An arginine stands on one strand of the target site, offering a positive charge and a long flank for other side chains to lean against. The target is a DUF6314 domain-containing protein from Magnetovibrio, possibly just one domain of it, and the binder is a 90-residue minibinder. The structures here are predictions, and every outcome is computed from their interfaces rather than measured.

Target sequence: MGRSTQGAPLNVEDLYGFLEGTWQFERKVHDTLLGQEGDCIGVAQFYANGNTLNYEEEGELTMGEIVVSTERKYLYKFIAPSMAEVRFSDGRFFHVLDLTKGMVRVEHQCGDDTYHGVYRVVEPRMWLSVWRIIGPRKSQVITTRYLRVTAN

Starting binder: MENFKVEFPNEEKKKRLAREIVEELEAFIDFLAGMDEKGPYKLKLRIKLKDENGEPEVKVTLDVDKENSIDIFIEALKELVEYLRGVVEE

In silico complex, binder last:
């Protein structure tokens, strides 16, 4: 994975400060069972609330003639400046995020489905996530590229 | 039933458009069934079918009122497919 990628990942010691604010994202969803792809473009925001960043995203997913407006929420609960517990909006635990080495591999099990995630900080204003979801009826790769929106 | 609305341009095109939309929706339902279920989604659908002039040919919207899992949205989509199949059979 990523052998021809540009540059080494950037270490993040202040994850809260790095994430807080507004990001544009581009997401590709590749379903390897069905041979189908969807593209999603949108905006994600991390809102400060004490030692939590409330994550909210809005996007448009397109597959063929179908267009779907999407909204998703997560909670990033910080247990140290460099480390957050990522939780679903209902509070269930998802995974830990620690980007002190600029990259991290994470896993989550949901029933018979396994989620393998990789996060990578490419530049001070750009980070990526790649999720591979594998289960009895699922085989998808979801790649998201986040680019910080410049405040003017 | 209140989750969707369909406005066809005229009766002549109705069956053909319904058939085309069913094909698109069935492919999309299969795609959603394989998607990440990492938490609740809020989803609102519209369809971008265009006539020979590039203008929207049919208006289809589907909106589920609350944050839902993908499987709840899929059930709403299946109801829309069922309605459209009825149009095809007329």
């Amino acid at each position: 994975m990523g052998r021809s990628t540009q540059g080494a990942p950037l270490n993040v010691e202040d994850l809260y400060g790095f994430l807080e604010g507004t990001w544009q994202f581009e997401r590709k969803v590749h379903d390897t069972l069905l041979g189908q792809e969807g593209d999603c473009i949108g905006v994600a925001q991390f809102y400060a609330n004490g030692n939590t960043l409330n994550y909210e995203e809005e996007g448009e997913l397109t597959m063929g003639e179908i267009v779907v407006s999407t909204e998703r929420k997560y909670l990033y609960k910080f247990i140290a400046p460099s480390m957050a517990e990522v939780r679903f909006s209902d509070g269930r635990f998802f995974h830990v995020l620690d980007l002190t080495k600029g990259m991290v591999r994470v896993e989550h099990q949901c029933g018979d489905d396994t989620y393998h995630g990789v996060y990578r900080v490419v530049e001070p204003r750009m980070w990526l996530s790649v999720w591979r979801i594998i289960g009895p009826r699922k085989s998808q790769v979801i790649t998201t590229r986040y680019l910080r929106v410049t405040a003017n | 039933m209140e989750n969707f609305k369909v406005e066809f341009p005229n009766e002549e095109k109705k069956k053909r458009l319904a058939r085309e939309i069913v094909e698109e929706l069935e492919a999309f339902i299969d795609f959603l069934a394989g998607m990440d279920e990492k938490g609740p989604y809020k989803l609102k659908l519209r369809i971008k079918l265009k006539d020979e002039n590039g203008e929207p040919e049919v208006k289809v919207t589907l909106d589920v009122d609350k944050e839902n899992s993908i499987d709840i949205f899929i059930e709403a989509l299946k109801e829309l497919v069922e309605y459209l199949r009825g149009v095809v059979e007329e």

In the starting model, the binder's second strand pairs with the target strand running from Glu65 to Glu71. Its first helix covers a greasy patch that includes target Leu61, Met63, Ile66 and Val68, and the loop between helix and strand passes the arginine, Arg72. Each trial edits the best design so far, called the template.

## Trial 1: Position 41

Problem: What happens on changing tyrosine 41 to tryptophan, in the binder's loop?

Solution: The design ranks about level with the template, and the edit is dropped. Tyr41 both touches and hydrogen-bonds to target Arg72. Tryptophan gives up the bond but spreads its larger ring onto target Thr70, so loss and gain may cancel.

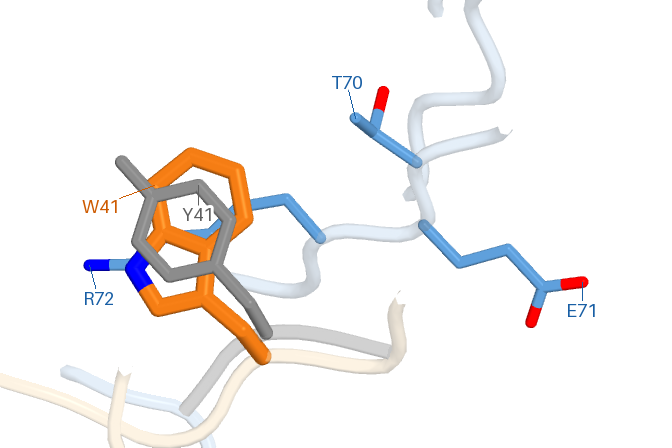
Tyrosine 41 to tryptophan beside target Thr70, Glu71 and Arg72, with the old side chain gray, the new one orange and target residues blue. Only one of the repeated predictions is pictured each time, with dashes for its possible hydrogen bonds; a bond that most other predictions lack is treated as absent in the text.

## Trial 2: Position 36

Problem: How does aspartate 36 to phenylalanine fare in the same loop?

Solution: It is predicted to be harmless, but the template stays. Asp36 only grazes target Tyr115, whereas the new ring rests against it. Meanwhile binder Glu24 and Lys48 lose hydrogen bonds to the backbone of target Glu65, which may offset the gain.

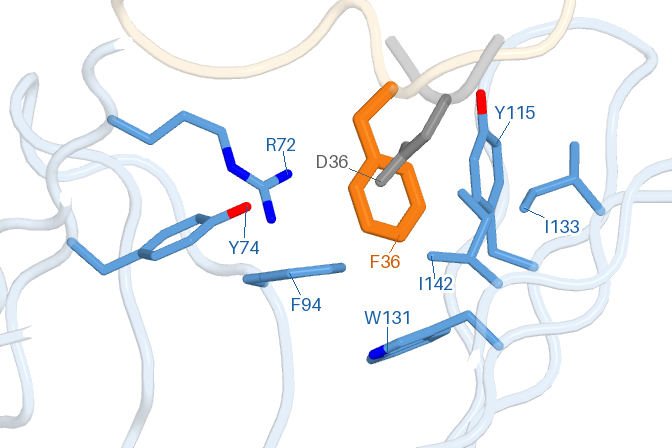
Aspartate 36 to phenylalanine among target residues including Tyr74, Phe94, Tyr115 and Ile133.

## Trial 3: Position 36

Problem: What about the more flexible choice, aspartate 36 to methionine?

Solution: The ranking hardly moves, and Asp36 remains. Methionine also reaches target Tyr115, while binder Lys48 loses touch with target Glu65 and Val67. Neither hydrophobic replacement turns its extra contact into a predicted advantage.

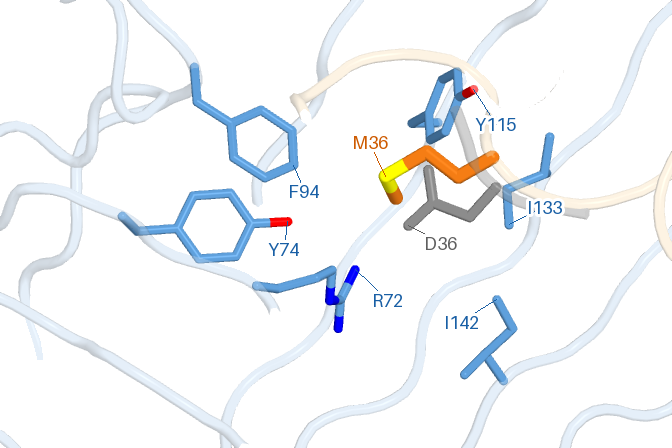
Aspartate 36 to methionine near target Tyr74, Phe94, Tyr115 and Ile133.

## Trial 4: Position 44

Problem: What does lysine 44 to proline do in the binder's second strand?

Solution: It underperforms in silico and is discarded. Lys44 pairs backbone to backbone with target Ser69. Proline has no amide hydrogen to donate, and that bond disappears. Binder Tyr41, Leu43 and Arg46 also lose contacts, suggesting that the disturbance spreads along the strand.

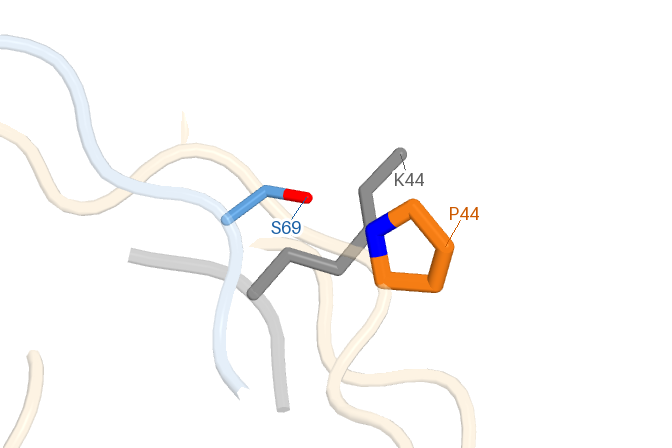
Lysine 44 to proline opposite target Ser69.

## Trial 5: Positions 34 and 43

Problem: What follows from glycine 34 to leucine in the first helix, together with leucine 43 to tryptophan in the strand?

Solution: The pair ranks lower and is set aside. Gly34 lies close to target Asp31, Arg137, Lys138 and Gln140, while Leu43 sits against target Val68 and Thr70. With both enlarged, the prediction cannot place the binder reliably. Crowding is plausible, but either edit could be responsible.

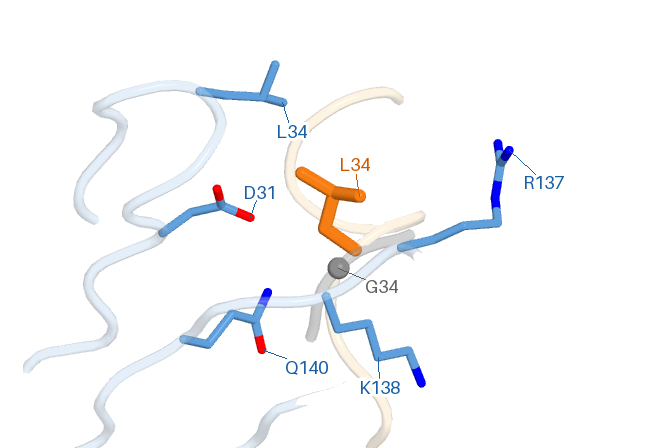
Glycine 34 to leucine near target Asp31, Leu34, Arg137, Lys138 and Gln140.

## Trial 6: Position 30

Problem: How does the first helix take aspartate 30 to proline?

Solution: This design outperforms the template in silico and replaces it. Both residues touch target Leu34, though proline's nonpolar ring is the closer chemical match. New contacts also form between binder Phe31 and target Gly38, binder Met35 and target Val29, and binder Lys38 and target Cys110. Proline may reshape the end of the helix and so reposition the following loop.

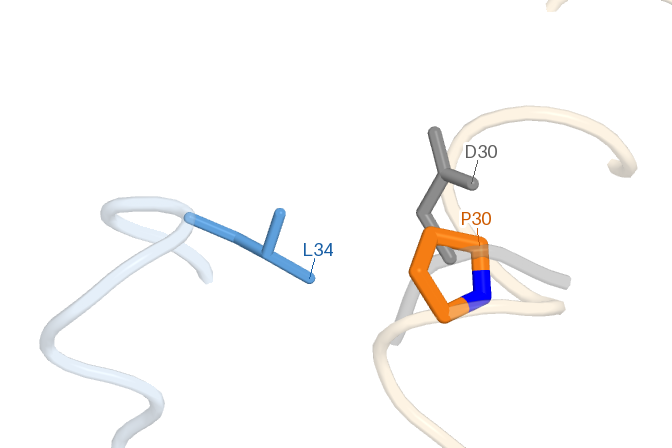
Aspartate 30 to proline beside target Leu34.

## Trial 7: Positions 35 and 42

Problem: What comes of methionine 35 to asparagine in the helix, plus lysine 42 to leucine in the strand?

Solution: The result scores below the template, so neither edit is kept. Asn35 preserves the contact with target Val29 and the backbone bond to Gln140, but no longer reaches Leu61. Leu42 meets target Glu71 much as lysine did, without the complementary charge. Either the lost hydrophobic reach or the lost charge could matter.

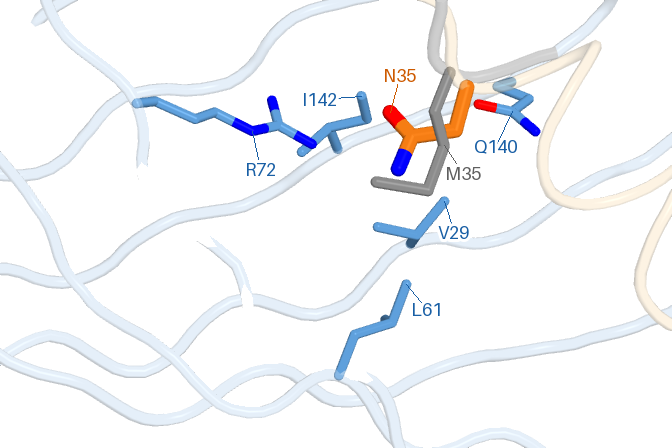
Methionine 35 to asparagine near target Val29, Leu61 and Gln140.

## Trial 8: Position 37

Problem: What is the effect of glutamate 37 to lysine, a charge reversal in the loop?

Solution: It scores about even, leaving the template unchanged. Glu37 forms a salt bridge with target Arg72, hydrogen-bonds to Tyr74 and lies against Phe88 and Tyr115. Lysine retains only Tyr115, taking over a backbone bond to it from binder Asp36. The contacts do not explain why so much loss costs so little.

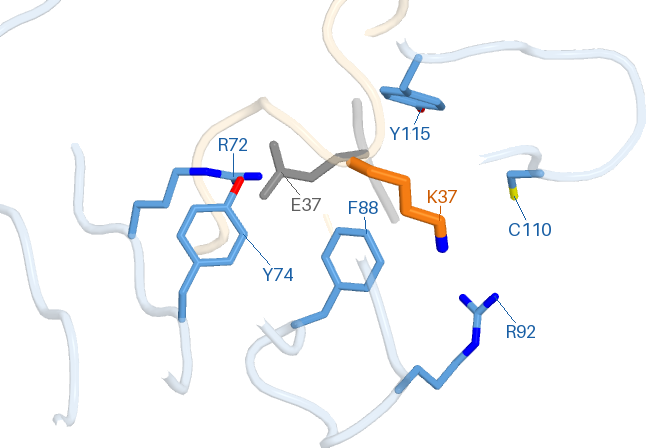
Glutamate 37 to lysine near target Arg72, Tyr74, Phe88 and Tyr115.

## Trial 9: Positions 41 and 46

Problem: How does tyrosine 41 to tryptophan do alongside arginine 46 to threonine in the strand?

Solution: Together they rank higher, and both enter the template. Trp41 again trades a hydrogen bond to target Arg72 for contact with Thr70. Thr46 keeps the backbone bond to target Val67, and its branched side chain generally suits strands. Tryptophan alone made no difference on an earlier template, but threonine is untested alone, so the credit stays with the pair.

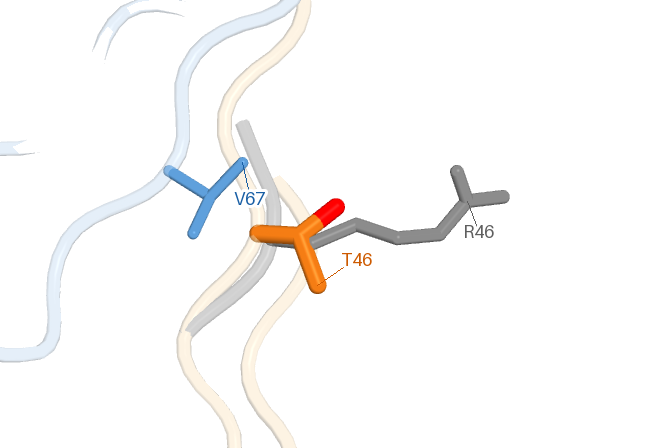
Arginine 46 to threonine opposite target Val67.

## Trial 10: Position 40

Problem: What does the loop make of proline 40 to glutamate?

Solution: The edit is predicted to be helpful and is carried forward. Pro40 rests against target Asp90, whereas glutamate hydrogen-bonds to Ser89. A salt bridge between binder Glu67 and target Lys73 also returns, as in the starting design. A polar side chain seems to suit this polar target loop.

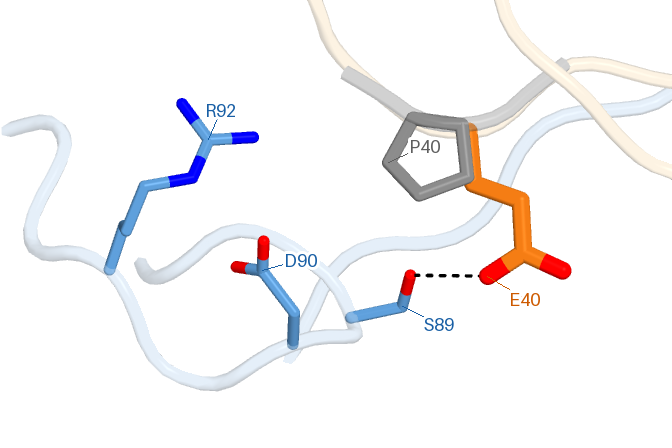
Proline 40 to glutamate near target Ser89, Asp90 and Arg92.

## Trial 11: Position 30

Problem: Where does proline 30 to asparagine leave the design?

Solution: It scores far below the template, and proline stays. Asparagine still touches target Leu34, but binder Glu37 loses its contacts with target Tyr74, Phe88 and Tyr115. Since proline ranks above both aspartate and asparagine, its value may lie in setting the path of the loop.

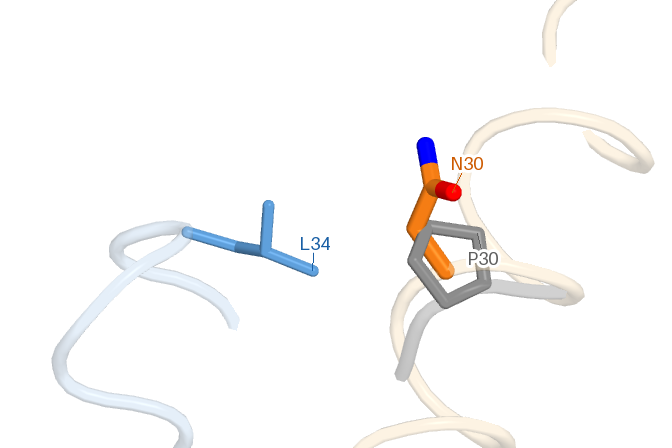
Proline 30 to asparagine beside target Leu34.

## Trial 12: Positions 36 and 50

Problem: What happens when aspartate 36 to methionine joins lysine 50 to arginine in the strand?

Solution: The combination underperforms in silico and is dropped. In this template, Asp36 makes backbone hydrogen bonds to target Tyr115 and Lys138. Methionine exchanges them for contact with Ile133, and binder Lys38 loses its backbone bond to target Arg92. Neither residue at binder position 50 engages the target consistently, so the loop is the likelier cause, though the edits are not separated.

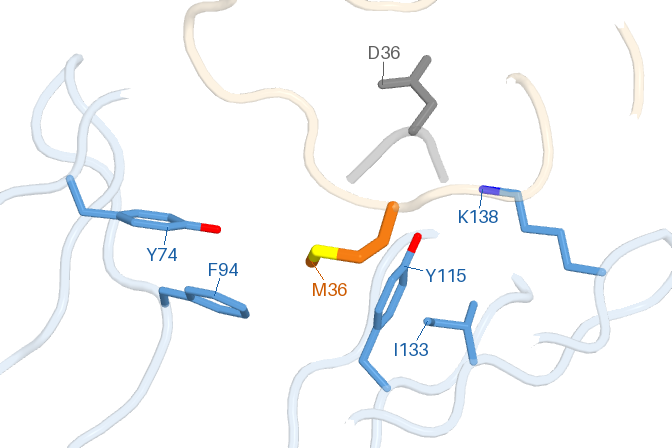
Aspartate 36 to methionine near target Tyr115, Ile133 and Lys138.

## Trial 13: Position 24

Problem: How does glutamate 24 to lysine play out in the first helix?

Solution: It ranks neither higher nor lower and is not adopted. Glu24 now only skims target Met63 through Ile66, while lysine forms a salt bridge with Glu65. Charge pairs at an interface's rim compete with water, which may be why this one adds nothing.

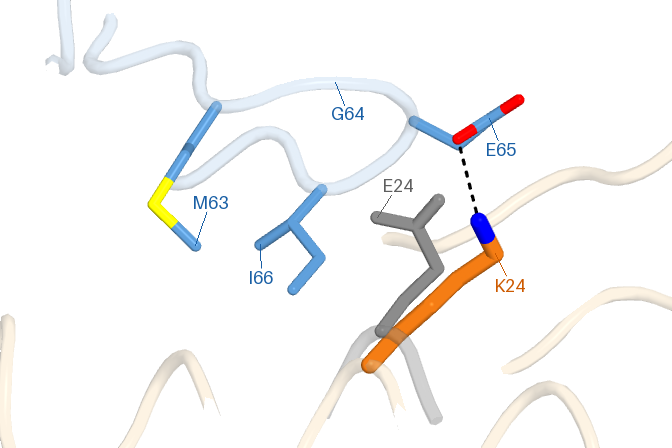
Glutamate 24 to lysine beside target Met63, Gly64, Glu65 and Ile66.

## Trial 14: Positions 28 and 44

Problem: What results from phenylalanine 28 to valine in the helix, with lysine 44 to methionine in the strand?

Solution: The design ranks far lower, and both edits are discarded. Phe28 spans target Leu61, Met63, Ile66 and Val68, but valine reaches only Met63 and Ile66. Binder Met35 also slips off target Val29. Met44 preserves the backbone bond to target Ser69, so an underfilled hydrophobic patch is the more likely explanation, though neither edit is tested alone.

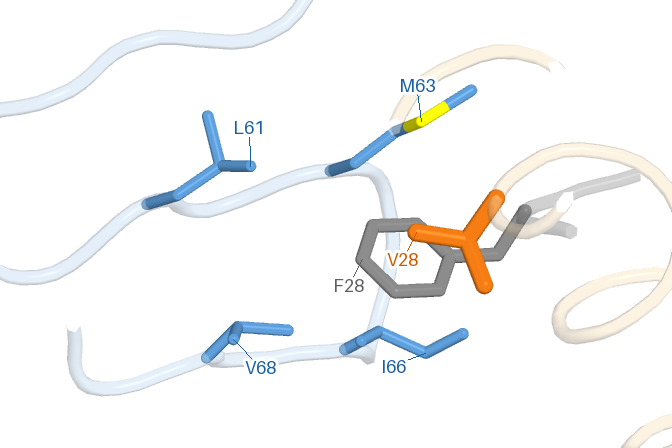
Phenylalanine 28 to valine against target Leu61, Met63, Ile66 and Val68.

## Trial 15: Position 38

Problem: How does the loop respond to lysine 38 to glutamate?

Solution: The edit is predicted to be harmful, so lysine remains. Lys38 touches target Cys110 and makes a backbone bond to Arg92. Glutamate keeps both and adds a salt bridge to Arg92, a hydrogen bond to His108 and contact with Phe88, which binder Glu37 loses. These richer contacts do not explain the drop, although adjacent glutamates might repel each other.

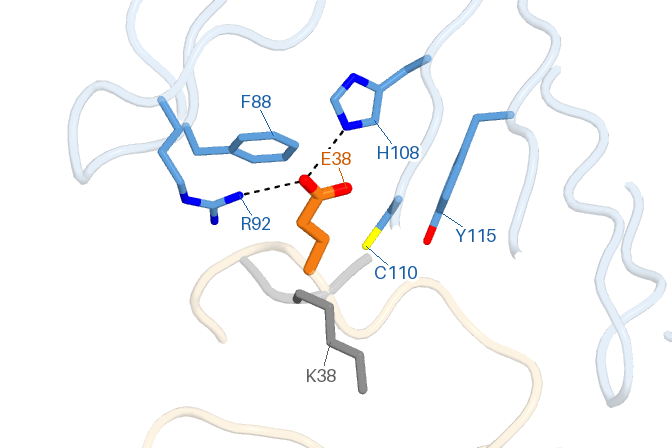
Lysine 38 to glutamate near target Phe88, Arg92, His108 and Cys110.

## Trial 16: Position 37

Problem: What does glutamate 37 to lysine do on the current template?

Solution: Here it underperforms by a wide margin in silico, and Glu37 stays. The links to target Arg72, Tyr74 and Phe88 vanish as before. This time lysine makes no backbone bond to target Tyr115, and binder Glu67 loses its salt bridge with target Lys73. The contrast with trial 8 suggests that an edit's cost depends on the design around it.

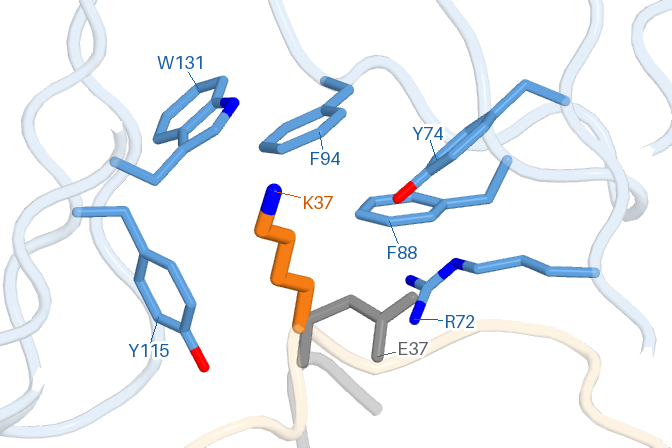
Glutamate 37 to lysine among target Arg72, Tyr74, Phe88 and Tyr115.

## What the target wants

The best design comes from trial 10 and ranks far above the start, with a confidently predicted interface. It carries aspartate 30 to proline, proline 40 to glutamate, tyrosine 41 to tryptophan and arginine 46 to threonine.

Final binder: MENFKVEFPNEEKKKRLAREIVEELEAFIPFLAGMDEKGEWKLKLTIKLKDENGEPEVKVTLDVDKENSIDIFIEALKELVEYLRGVVEE

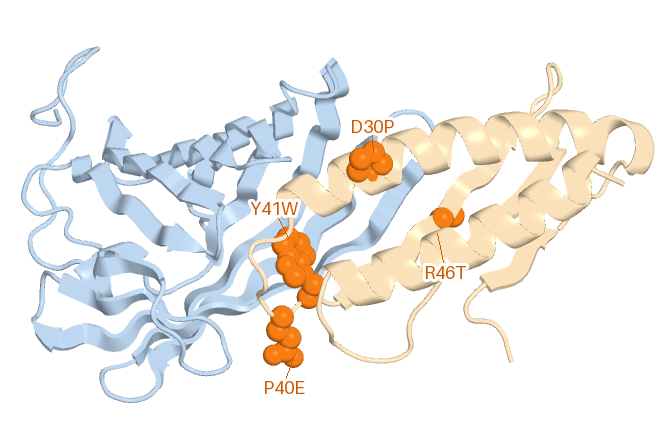
The final complex, with the target pale blue, the binder pale orange and side chains that differ from the start as orange spheres.

In the binder's helix, the predictions favor large hydrophobic side chains: Phe28 on the target patch around Met63 and Ile66, with Phe31 and Met35 extending to target Val29. They also favor proline at binder position 30, beside target Leu34.

In the loop, they favor Glu37 facing target Arg72 and Tyr74, Lys38 rather than glutamate, and Glu40 reaching target Ser89. Trp41, against target Thr70 and Arg72, is favored together with Thr46. Binder positions 42, 44 and 46 need backbones able to pair with the target strand, while Leu43, Leu45 and Ile47 supply hydrophobic contact.

The predictions argue against proline at binder position 44 and, in the final design, lysine at 37. Paired edits add less certain warnings against shrinking 28 or 35, enlarging 34 and 43 together, and giving up the backbone bonds of Asp36. Extra contacts at binder positions 24, 36 and 38 bring no predicted benefit, so a busier interface is not necessarily a better one.